Fitting a nanobody to a polar helical surface

A helical surface rich in glutamine, glutamate and arginine is awkward to bind. Water already satisfies these side chains, so a binder has to replace each hydrogen bond it displaces while making use of the nonpolar surface in between. That is the problem this site on a bacterial glutamyl-tRNA amidotransferase poses for a 126-residue nanobody.

The target sequence: MTNEELHAQMVAAMKAKDKTRLSIIRQVMTEVKNIEVNERRDVTEEDVNSMIKRLIKQTSETLEMSKQAGNNQERTDVLTQQVEILESLLPEQVSGDALVALIEKTIAEVGAESRKDMGRVMGALNAATGGNFDKAAAAKEVGARLS

The starting nanobody: QVQLVESGGGLVQPGGSLRLSCVASGFSFSSDGIGAMGWFRQAPGKEREGLSRIYTGSSDNTSYSDSVKGRFTISRDNAKNTVYLQMNSLKPEDTAVYYCARLESYYADAEDADYWGQGTQVTVSS

Predicted structure:
Amino acid sequence: MTNEELHAQMVAAMKAKDKTRLSIIRQVMTEVKNIEVNERRDVTEEDVNSMIKRLIKQTSETLEMSKQAGNNQERTDVLTQQVEILESLLPEQVSGDALVALIEKTIAEVGAESRKDMGRVMGALNAATGGNFDKAAAAKEVGARLS
Amino acid sequence: QVQLVESGGGLVQPGGSLRLSCVASGFSFSSDGIGAMGWFRQAPGKEREGLSRIYTGSSDNTSYSDSVKGRFTISRDNAKNTVYLQMNSLKPEDTAVYYCARLESYYADAEDADYWGQGTQVTVSS
């Protein structure tokens, strides 16, 4: 999800008069803009994806607490919808065989030879995917190849 | 009985600072499935404006409107069931009644806040 794509999603939600989707996208845009202001740099696709992933985790936690409380089904339904909308903003993460292939390509392009190069490889994977990859699986696969 | 009680308002000169507190009772930030607490304000003749919100769960995620970013800081103390707004570099246009709200989710706006405090007046004048 690029920042331009996020803005297009906001415009589409406005045209559809989808108040729930618009509210979520506006909050994602607010979080992303805070990065630009606080860090005085342009926002990357990785920043947008990272914010969406953080909000998914946060909203899912609230959803689970609402289910456990069991005292407001309407709020639980709203939270369920909010998680679904947030998840719809992310492309499928790079994983499995596609991730392995990208790791091998990235190691070769960066010229990585040992575990001291782990940070450079992981940084290049972040750049190539906008941060949208299985980071735990990637660290494991990169580590195995650079040992 | 859910109640939110703001305090810490008053008269301050331009460039000054104030710290607002909002003490919540009748629910717990950490145990009742509450997603966020927020600060809002309403100036005379204007609509209520959202300023900041803070996630009340496992992280301290915060969000700010453009009008206050870099000048205001929201924080919380779950043990005291209290949310704070530190206001620095205050301007005459910050003059308003400031409200604490319980938000149904992190994405709620003023229409979807389920409880409001009574408000505390902040006046910025030389």
């Amino acid at each position: 999800m690029t920042n331009e794509e996020l803005h297009a999603q906001m415009v589409a939600a406005m045209k559809a008069k989808d108040k729930t989707r618009l509210s979520i996208i506006r909050q994602v845009m607010t979080e992303v803009k805070n990065i630009e202001v606080n860090e005085r740099r342009d926002v990357t696709e990785e920043d947008v994806n990272s914010m969406i992933k953080r909000l998914i985790k946060q909203t899912s936690e609230t959803l689970e607490m609402s289910k456990q409380a069991g005292n407001n089904q309407e709020r639980t339904d709203v939270l369920t919808q909010q998680v679904e909308i947030l998840e719809s903003l992310l492309p499928e993460q790079v994983s499995g065989d596609a991730l392995v292939a990208l790791i091998e390509k990235t190691i070769a392009e960066v010229g990585a030879e040992s575990r001291k190069d782990m940070g450079r490889v992981m940084g290049a994977l972040n750049a190539a995917t906008g941060g949208n990859f299985d980071k735990a699986a990637a660290a494991k696969e990169v580590g195995a190849r650079l040992s | 009985q859910v109640q939110l009680v703001e305090s810490g308002g008053g008269l301050v000169q331009p460039g000054g600072s104030l710290r607002l507190s909002c003490v919540a009772s009748g629910f717990s930030f950490s145990s009742d499935g509450i997603g966020a607490m927020g600060w809002f304000r309403q100036a005379p003749g204007k609509e209520r404006e959202g300023l900041s919100r803070i996630y009340t769960g496992s992280s301290d995620n915060t969000s700010y409107s453009d009008s206050v970013k870099g000048r205001f800081t929201i924080s919380r103390d779950n043990a005291k069931n209290t949310v704070y707004l530190q206001m620095n570099s205050l301007k005459p246009e910050d003059t308003a009644v400031y409200y604490c709200a319980r938000l149904e989710s992190y994405y709620a706006d003023a229409e979807d806040a389920d409880y409001w405090g009574q408000g505390t007046q902040v006046t910025v004048s030389s």

Nothing here is measured: structures and outcomes alike are computed predictions. Residues are numbered sequentially along each chain, without an antibody numbering scheme. Each trial is compared with the parent sequence, the best design up to that point.

In trial 1, D32Y in the binder's first variable loop, CDR1, is expected to lower affinity for the target sharply. D32 has no stable contact with the target, yet with tyrosine there the binder cannot be placed reliably. The contacts do not explain this loss.

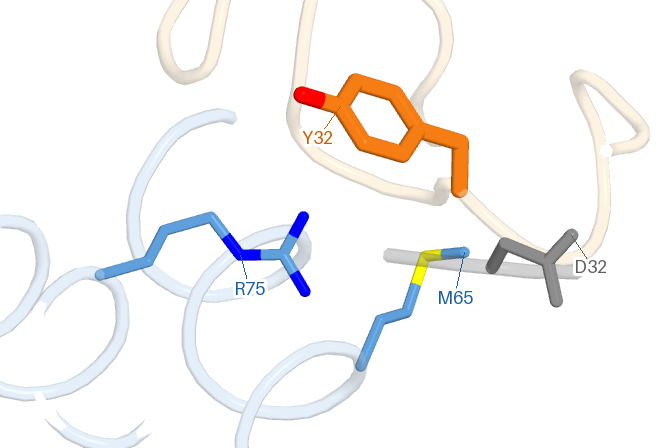
D32Y overlaid on the parent's pose, with the old side chain gray, the new one orange and target residues M65 and R75 blue. In every panel, a dashed line is a polar contact in that particular model; the text follows the consensus of the predictions, so the two can differ.

Should D114E be made in CDR3, as in trial 2, recognition of the target is predicted to deteriorate badly. The edit keeps the charge and adds a single methylene to a residue with no lasting target contact, but the binding geometry becomes uncertain. An effect on loop shape is possible, though the contacts offer no evidence for it.

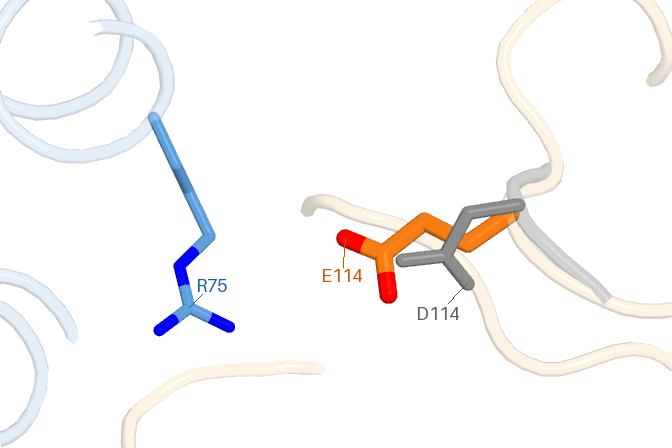
D114E overlaid on the parent's pose, with target R75.

Relative to the parent sequence, G35S with S58G makes the nanobody a far poorer predicted binder in trial 3. Binder G35 in CDR1 only grazes target T62, while S58 in CDR2 hydrogen bonds to target E61 through both backbone and side chain. The variant has no dependable pose. Losing the serine hydroxyl may matter, as may crowding at position 35, but the two cannot be separated.

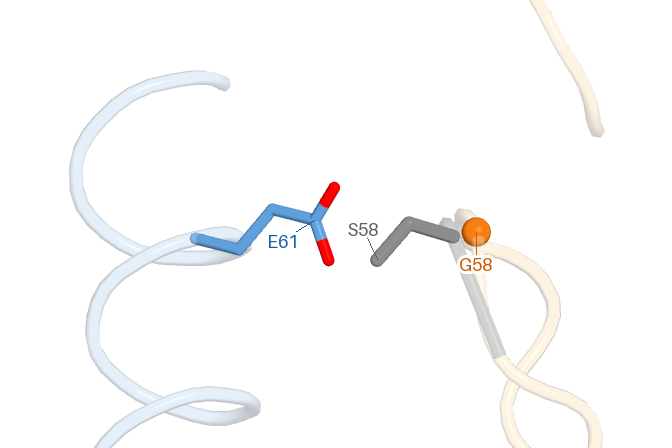
S58G overlaid on the parent's pose, with target E61.

Trial 4 carries G33Y and T62K, and is predicted to underperform the parent sequence by a wide margin. In CDR1, the backbone of G33 hydrogen bonds to target R75, and in CDR2 the binder's T62 brushes target E31 and N34. No clear arrangement survives the edits. Glycine allows backbone shapes that tyrosine disfavors, but the new lysine could equally be responsible.

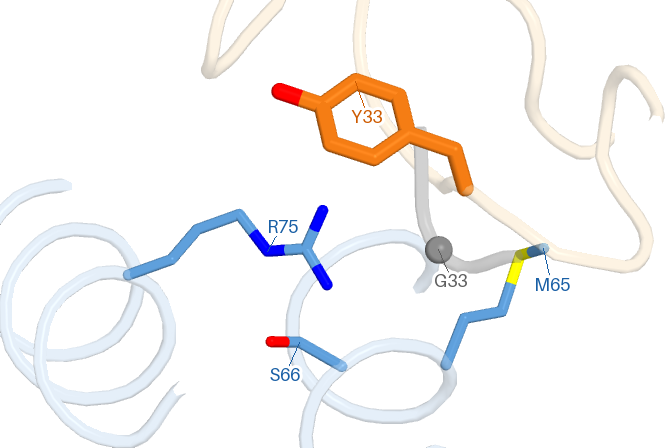
G33Y on the parent's pose, with target M65, S66 and R75.

The mutant in trial 5, with Y55L and S58R in CDR2, is expected to bind far less avidly than the parent sequence. Binder Y55 lies against target Q58 and hydrogen bonds to its backbone and to target E61, the partner of binder S58. Leucine cannot make those side-chain bonds, and arginine, despite a charge that suits E61, is much longer than serine. Either could explain why the complex becomes ill defined.

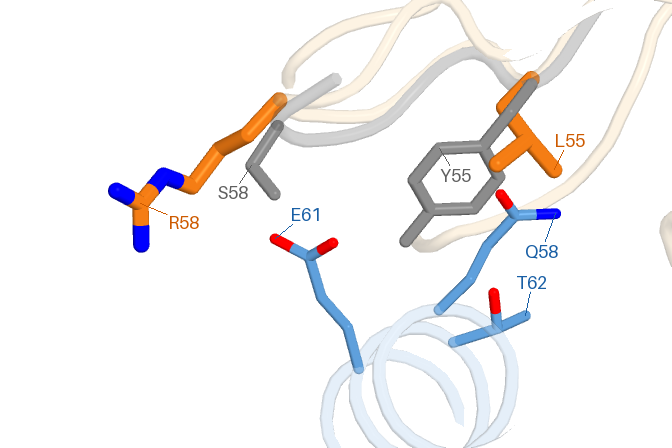
Y55L and S58R on the parent's pose, with target Q58, E61 and T62.

In trial 6, the variant with Y55R and N61R shows greatly reduced predicted binding. Besides removing the tyrosine, it replaces a CDR2 asparagine that hydrogen bonds to target R54 and Q58. Neither arginine can be placed with confidence. Two long cations near target R54 may bring crowding and repulsion, though this trial cannot assign blame to either.

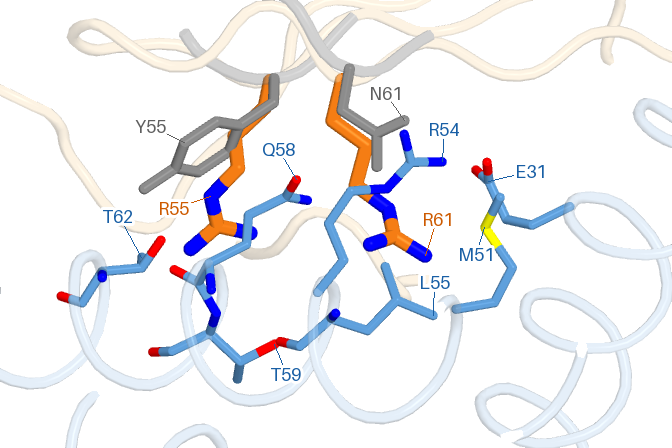
Y55R and N61R on the parent's pose, with target residues including E31, R54, Q58 and T62.

S31Y in the binder, trial 7, is expected to lower affinity steeply. This CDR1 serine makes only glancing contact with target M65. Aromatic rings often sit well against methionine, but here no reliable complex forms, and so faint an original contact does not explain why.

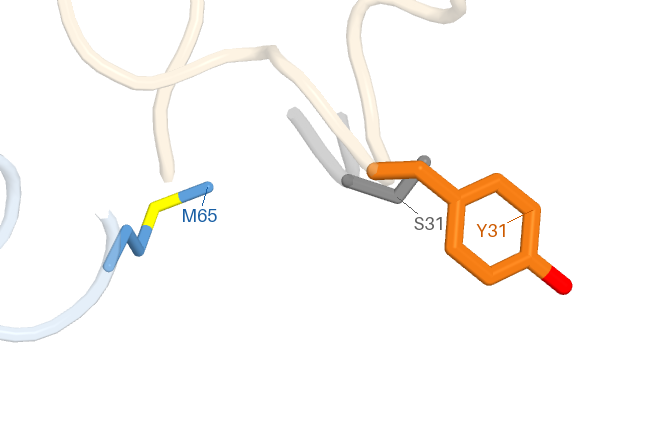
S31Y on the parent's pose, with target M65.

Should Y55D be made, as in trial 8, predicted recognition deteriorates severely. This edit isolates the CDR2 tyrosine, and without it the binder has no settled position. Aspartate probably falls short of the ring's contacts with target Q58, and it brings a negative charge toward target E61.

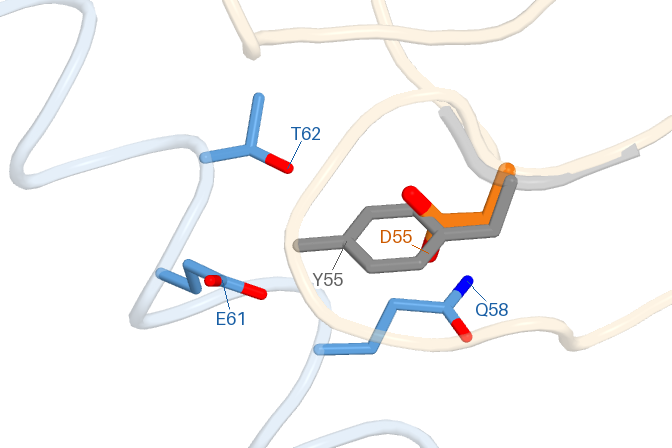
Y55D on the parent's pose, with target Q58, E61 and T62.

Relative to the parent sequence, N61D in trial 9 gives a poorer predicted binder, though the drop is smaller than the earlier ones. The asparagine's hydrogen bonds to target R54 and Q58 give way to an uncertain pose. Aspartate might seem a natural partner for R54, but it cannot donate a hydrogen bond and costs more to strip of water, so a compact neutral amide may fit better. The starting design remains the parent sequence.

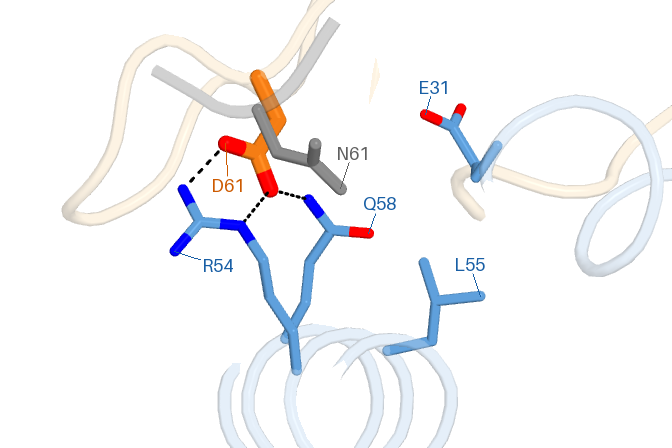
N61D with target E31, R54, L55 and Q58.

Trial 10 carries S105T in CDR3, which outperforms the parent sequence in predicted binding. Serine hydrogen bonds to target Q82. Threonine keeps that bond and also packs against target L79 and Q82, suggesting that its extra methyl group covers nearby surface without displacing the hydroxyl. The edit is carried forward.

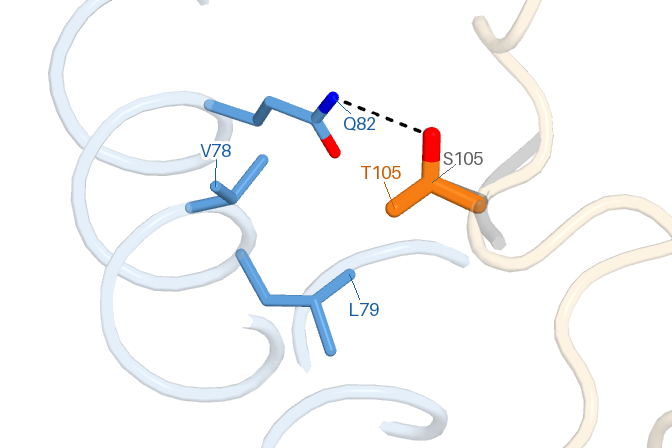
S105T with target V78, L79 and Q82.

The mutant in trial 11, with S59T and E104Q, is expected to bind more avidly than the parent sequence. Binder position 59 in CDR2 only skims target Q58, before and after. Position 104 in CDR3 keeps its backbone hydrogen bond to target R75, and as glutamine it also rests against that arginine. The glutamate makes no salt bridge there, so giving up its charge may cost little. Neither edit is tested alone, and both join the parent sequence.

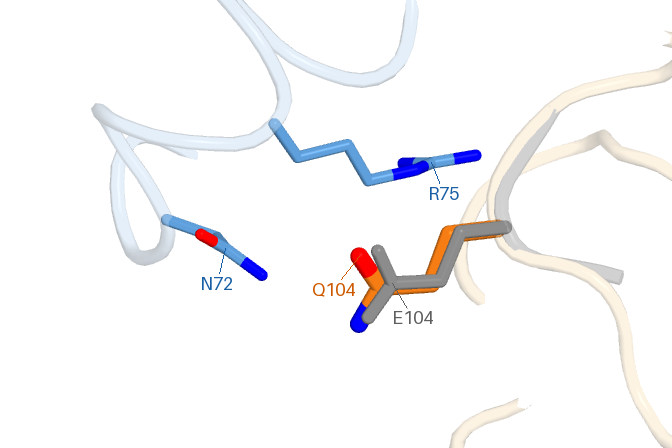
E104Q with target N72 and R75.

In trial 12, the Y55R variant shows much weaker modelled binding. In the current parent sequence, binder Y55 packs against target Q58 and E61 and hydrogen bonds to the Q58 backbone, E61 and T62. Arginine leaves the pose unresolved. A charge complementary to E61 apparently cannot replace a rigid ring with a well-placed hydroxyl.

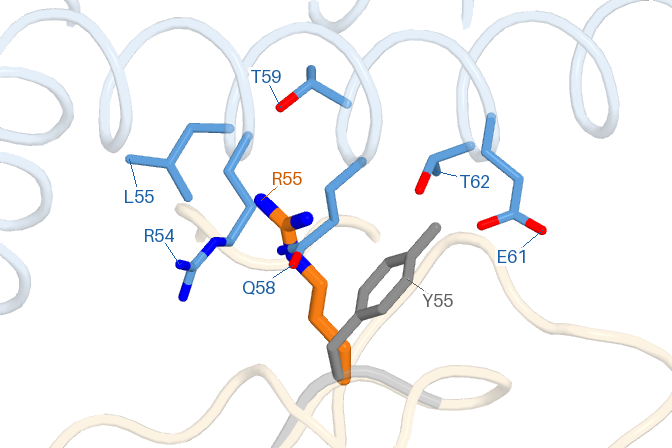
Y55R on the parent's pose, with target residues including R54, Q58, E61 and T62.

Together, I34G and A113D in trial 13 are expected to lower affinity greatly. Binder I34 in CDR1 leans on target M65 while its backbone hydrogen bonds to target R75, whereas A113 in CDR3 has no persistent target contact. The variant has no trustworthy placement. Glycine removes the nonpolar side chain and may loosen the loop, but the added charge at 113 could also contribute.

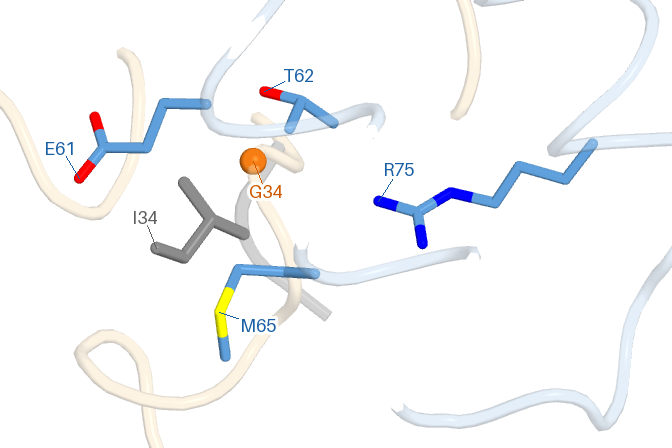
I34G on the parent's pose, with target E61, T62, M65 and R75.

Should Y106W be made in CDR3, as in trial 14, recognition is predicted to improve. Tyrosine hydrogen bonds to target E31 and packs against target L55. Tryptophan keeps a bond to E31 and shifts its packing onto that same glutamate. The gain plausibly comes from the indole, which offers both an NH donor and a broad face for the glutamate's carbon chain. W106 enters the parent sequence.

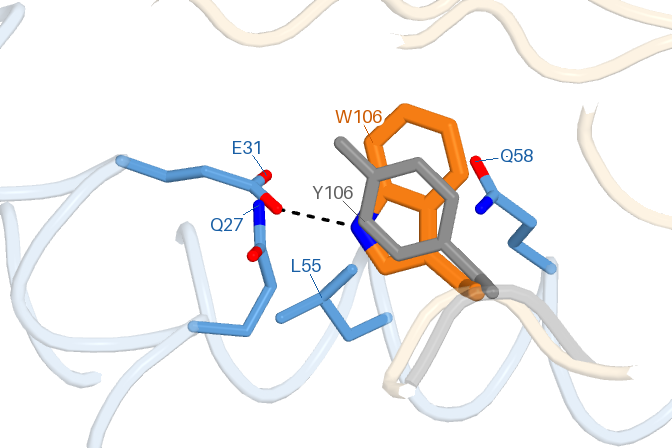
Y106W with target Q27, E31, L55 and Q58.

Relative to this parent sequence, T105S in trial 15 gives a roughly equivalent predicted binder. Returning to serine loses the packing against target L79 and Q82 but keeps the hydrogen bond to Q82. The benefit of the methyl group in trial 10 therefore seems to depend on context, perhaps because both neighboring residues have since changed. T105 stays.

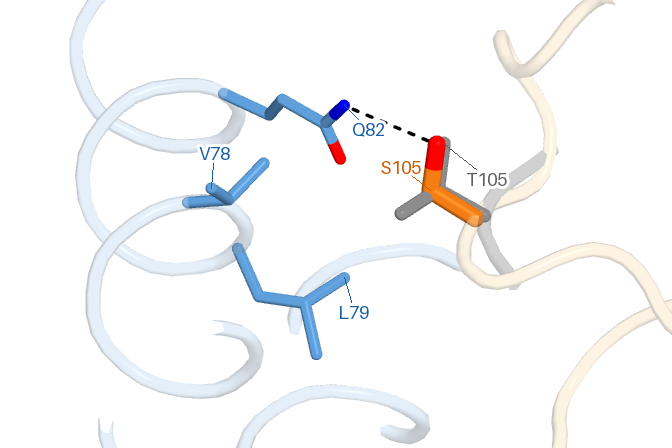
T105S with target V78, L79 and Q82.

Trial 16 carries I34M, which is predicted to fall far short of the parent sequence. Isoleucine's packing on target M65 and its backbone bond to target R75 give way to a doubtful pose. Methionine is also hydrophobic, but longer and more flexible, so this CDR1 position probably depends on isoleucine's compact, branched shape.

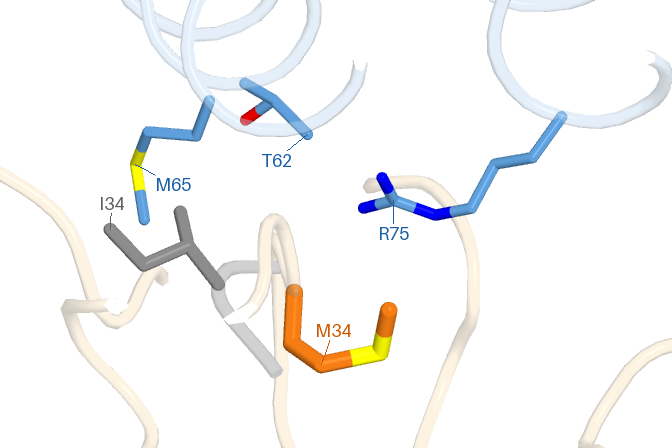
I34M with target T62, M65 and R75.

The Y107E mutant of trial 17 is expected to bind much less avidly than the parent sequence. This CDR3 tyrosine nestles among target I24, Q27, T59, Q82 and L86 and hydrogen bonds to target T59. With glutamate, no convincing complex emerges. The likely cost is twofold: the ring's packing is lost, and a charge is pushed into a partly nonpolar pocket.

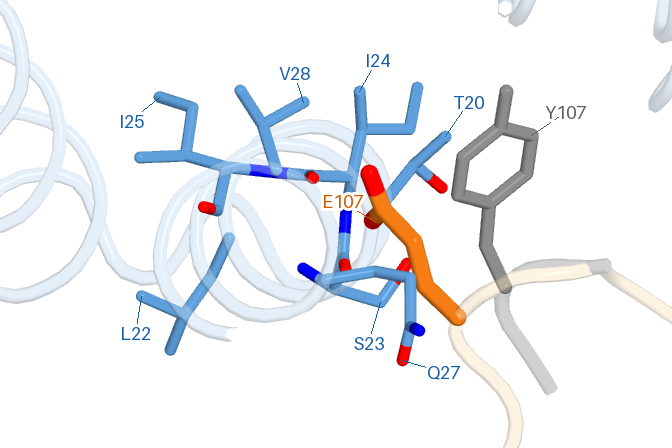
Y107E on the parent's pose, with target residues including S23, I24 and Q27.

In trial 18, the Y55Q variant shows sharply reduced predicted binding. Glutamine can both donate and accept hydrogen bonds, yet no reliable interface replaces the tyrosine's contacts with target Q58, E61 and T62. Taken with aspartate and arginine, this suggests that polarity is insufficient here without the ring's shape and reach.

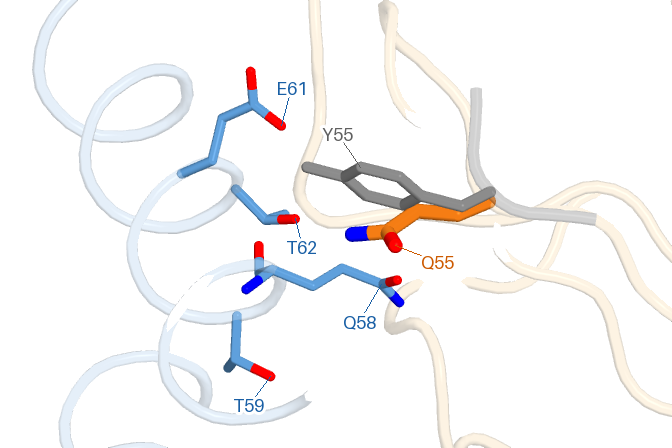
Y55Q on the parent's pose, with target Q58, T59, E61 and T62.

The best design overall is the one from trial 14, carrying S59T, E104Q, S105T and Y106W. It is predicted to bind far better than the start, with a confidently modelled interface.

Its sequence: QVQLVESGGGLVQPGGSLRLSCVASGFSFSSDGIGAMGWFRQAPGKEREGLSRIYTGSTDNTSYSDSVKGRFTISRDNAKNTVYLQMNSLKPEDTAVYYCARLQTWYADAEDADYWGQGTQVTVSS

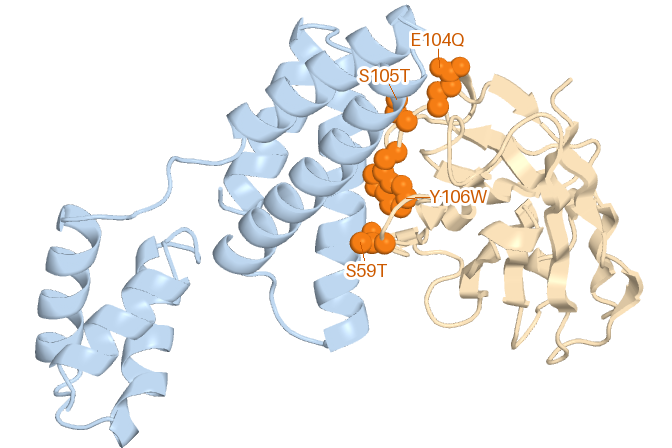
The whole final complex, with the target pale blue, the binder pale orange and the side chains that differ from the start as orange spheres.

For this target, the predictions favor side chains that pack and hydrogen bond at once. Three binder aromatics do so: Y55 against target Q58, E61 and T62, W106 against target E31, and Y107 in the pocket around target I24, T59 and L86. Binder position 34 favors a branched isoleucine against target M65, and position 105 a small hydroxyl residue facing target Q82, with serine about as good as threonine in the final setting. Neutral Q104 sits against target R75, although its benefit is seen only together with binder T59.

Around these, the favored design keeps small polar residues, with binder S58, N61 and S63 bonding to target E61, Q58 and Q27 respectively. Binder K69 also bonds to target N34, and binder E111 forms a salt bridge with target K19, but these two positions, like S63, are untested.

The predictions argue against replacing Y55, introducing an acid at binder position 61 or 107, or putting bulky rings at 31 or 32. They also counsel care with edits that look conservative, since I34M and D114E both bring large predicted losses, the latter at a position with no stable target contact.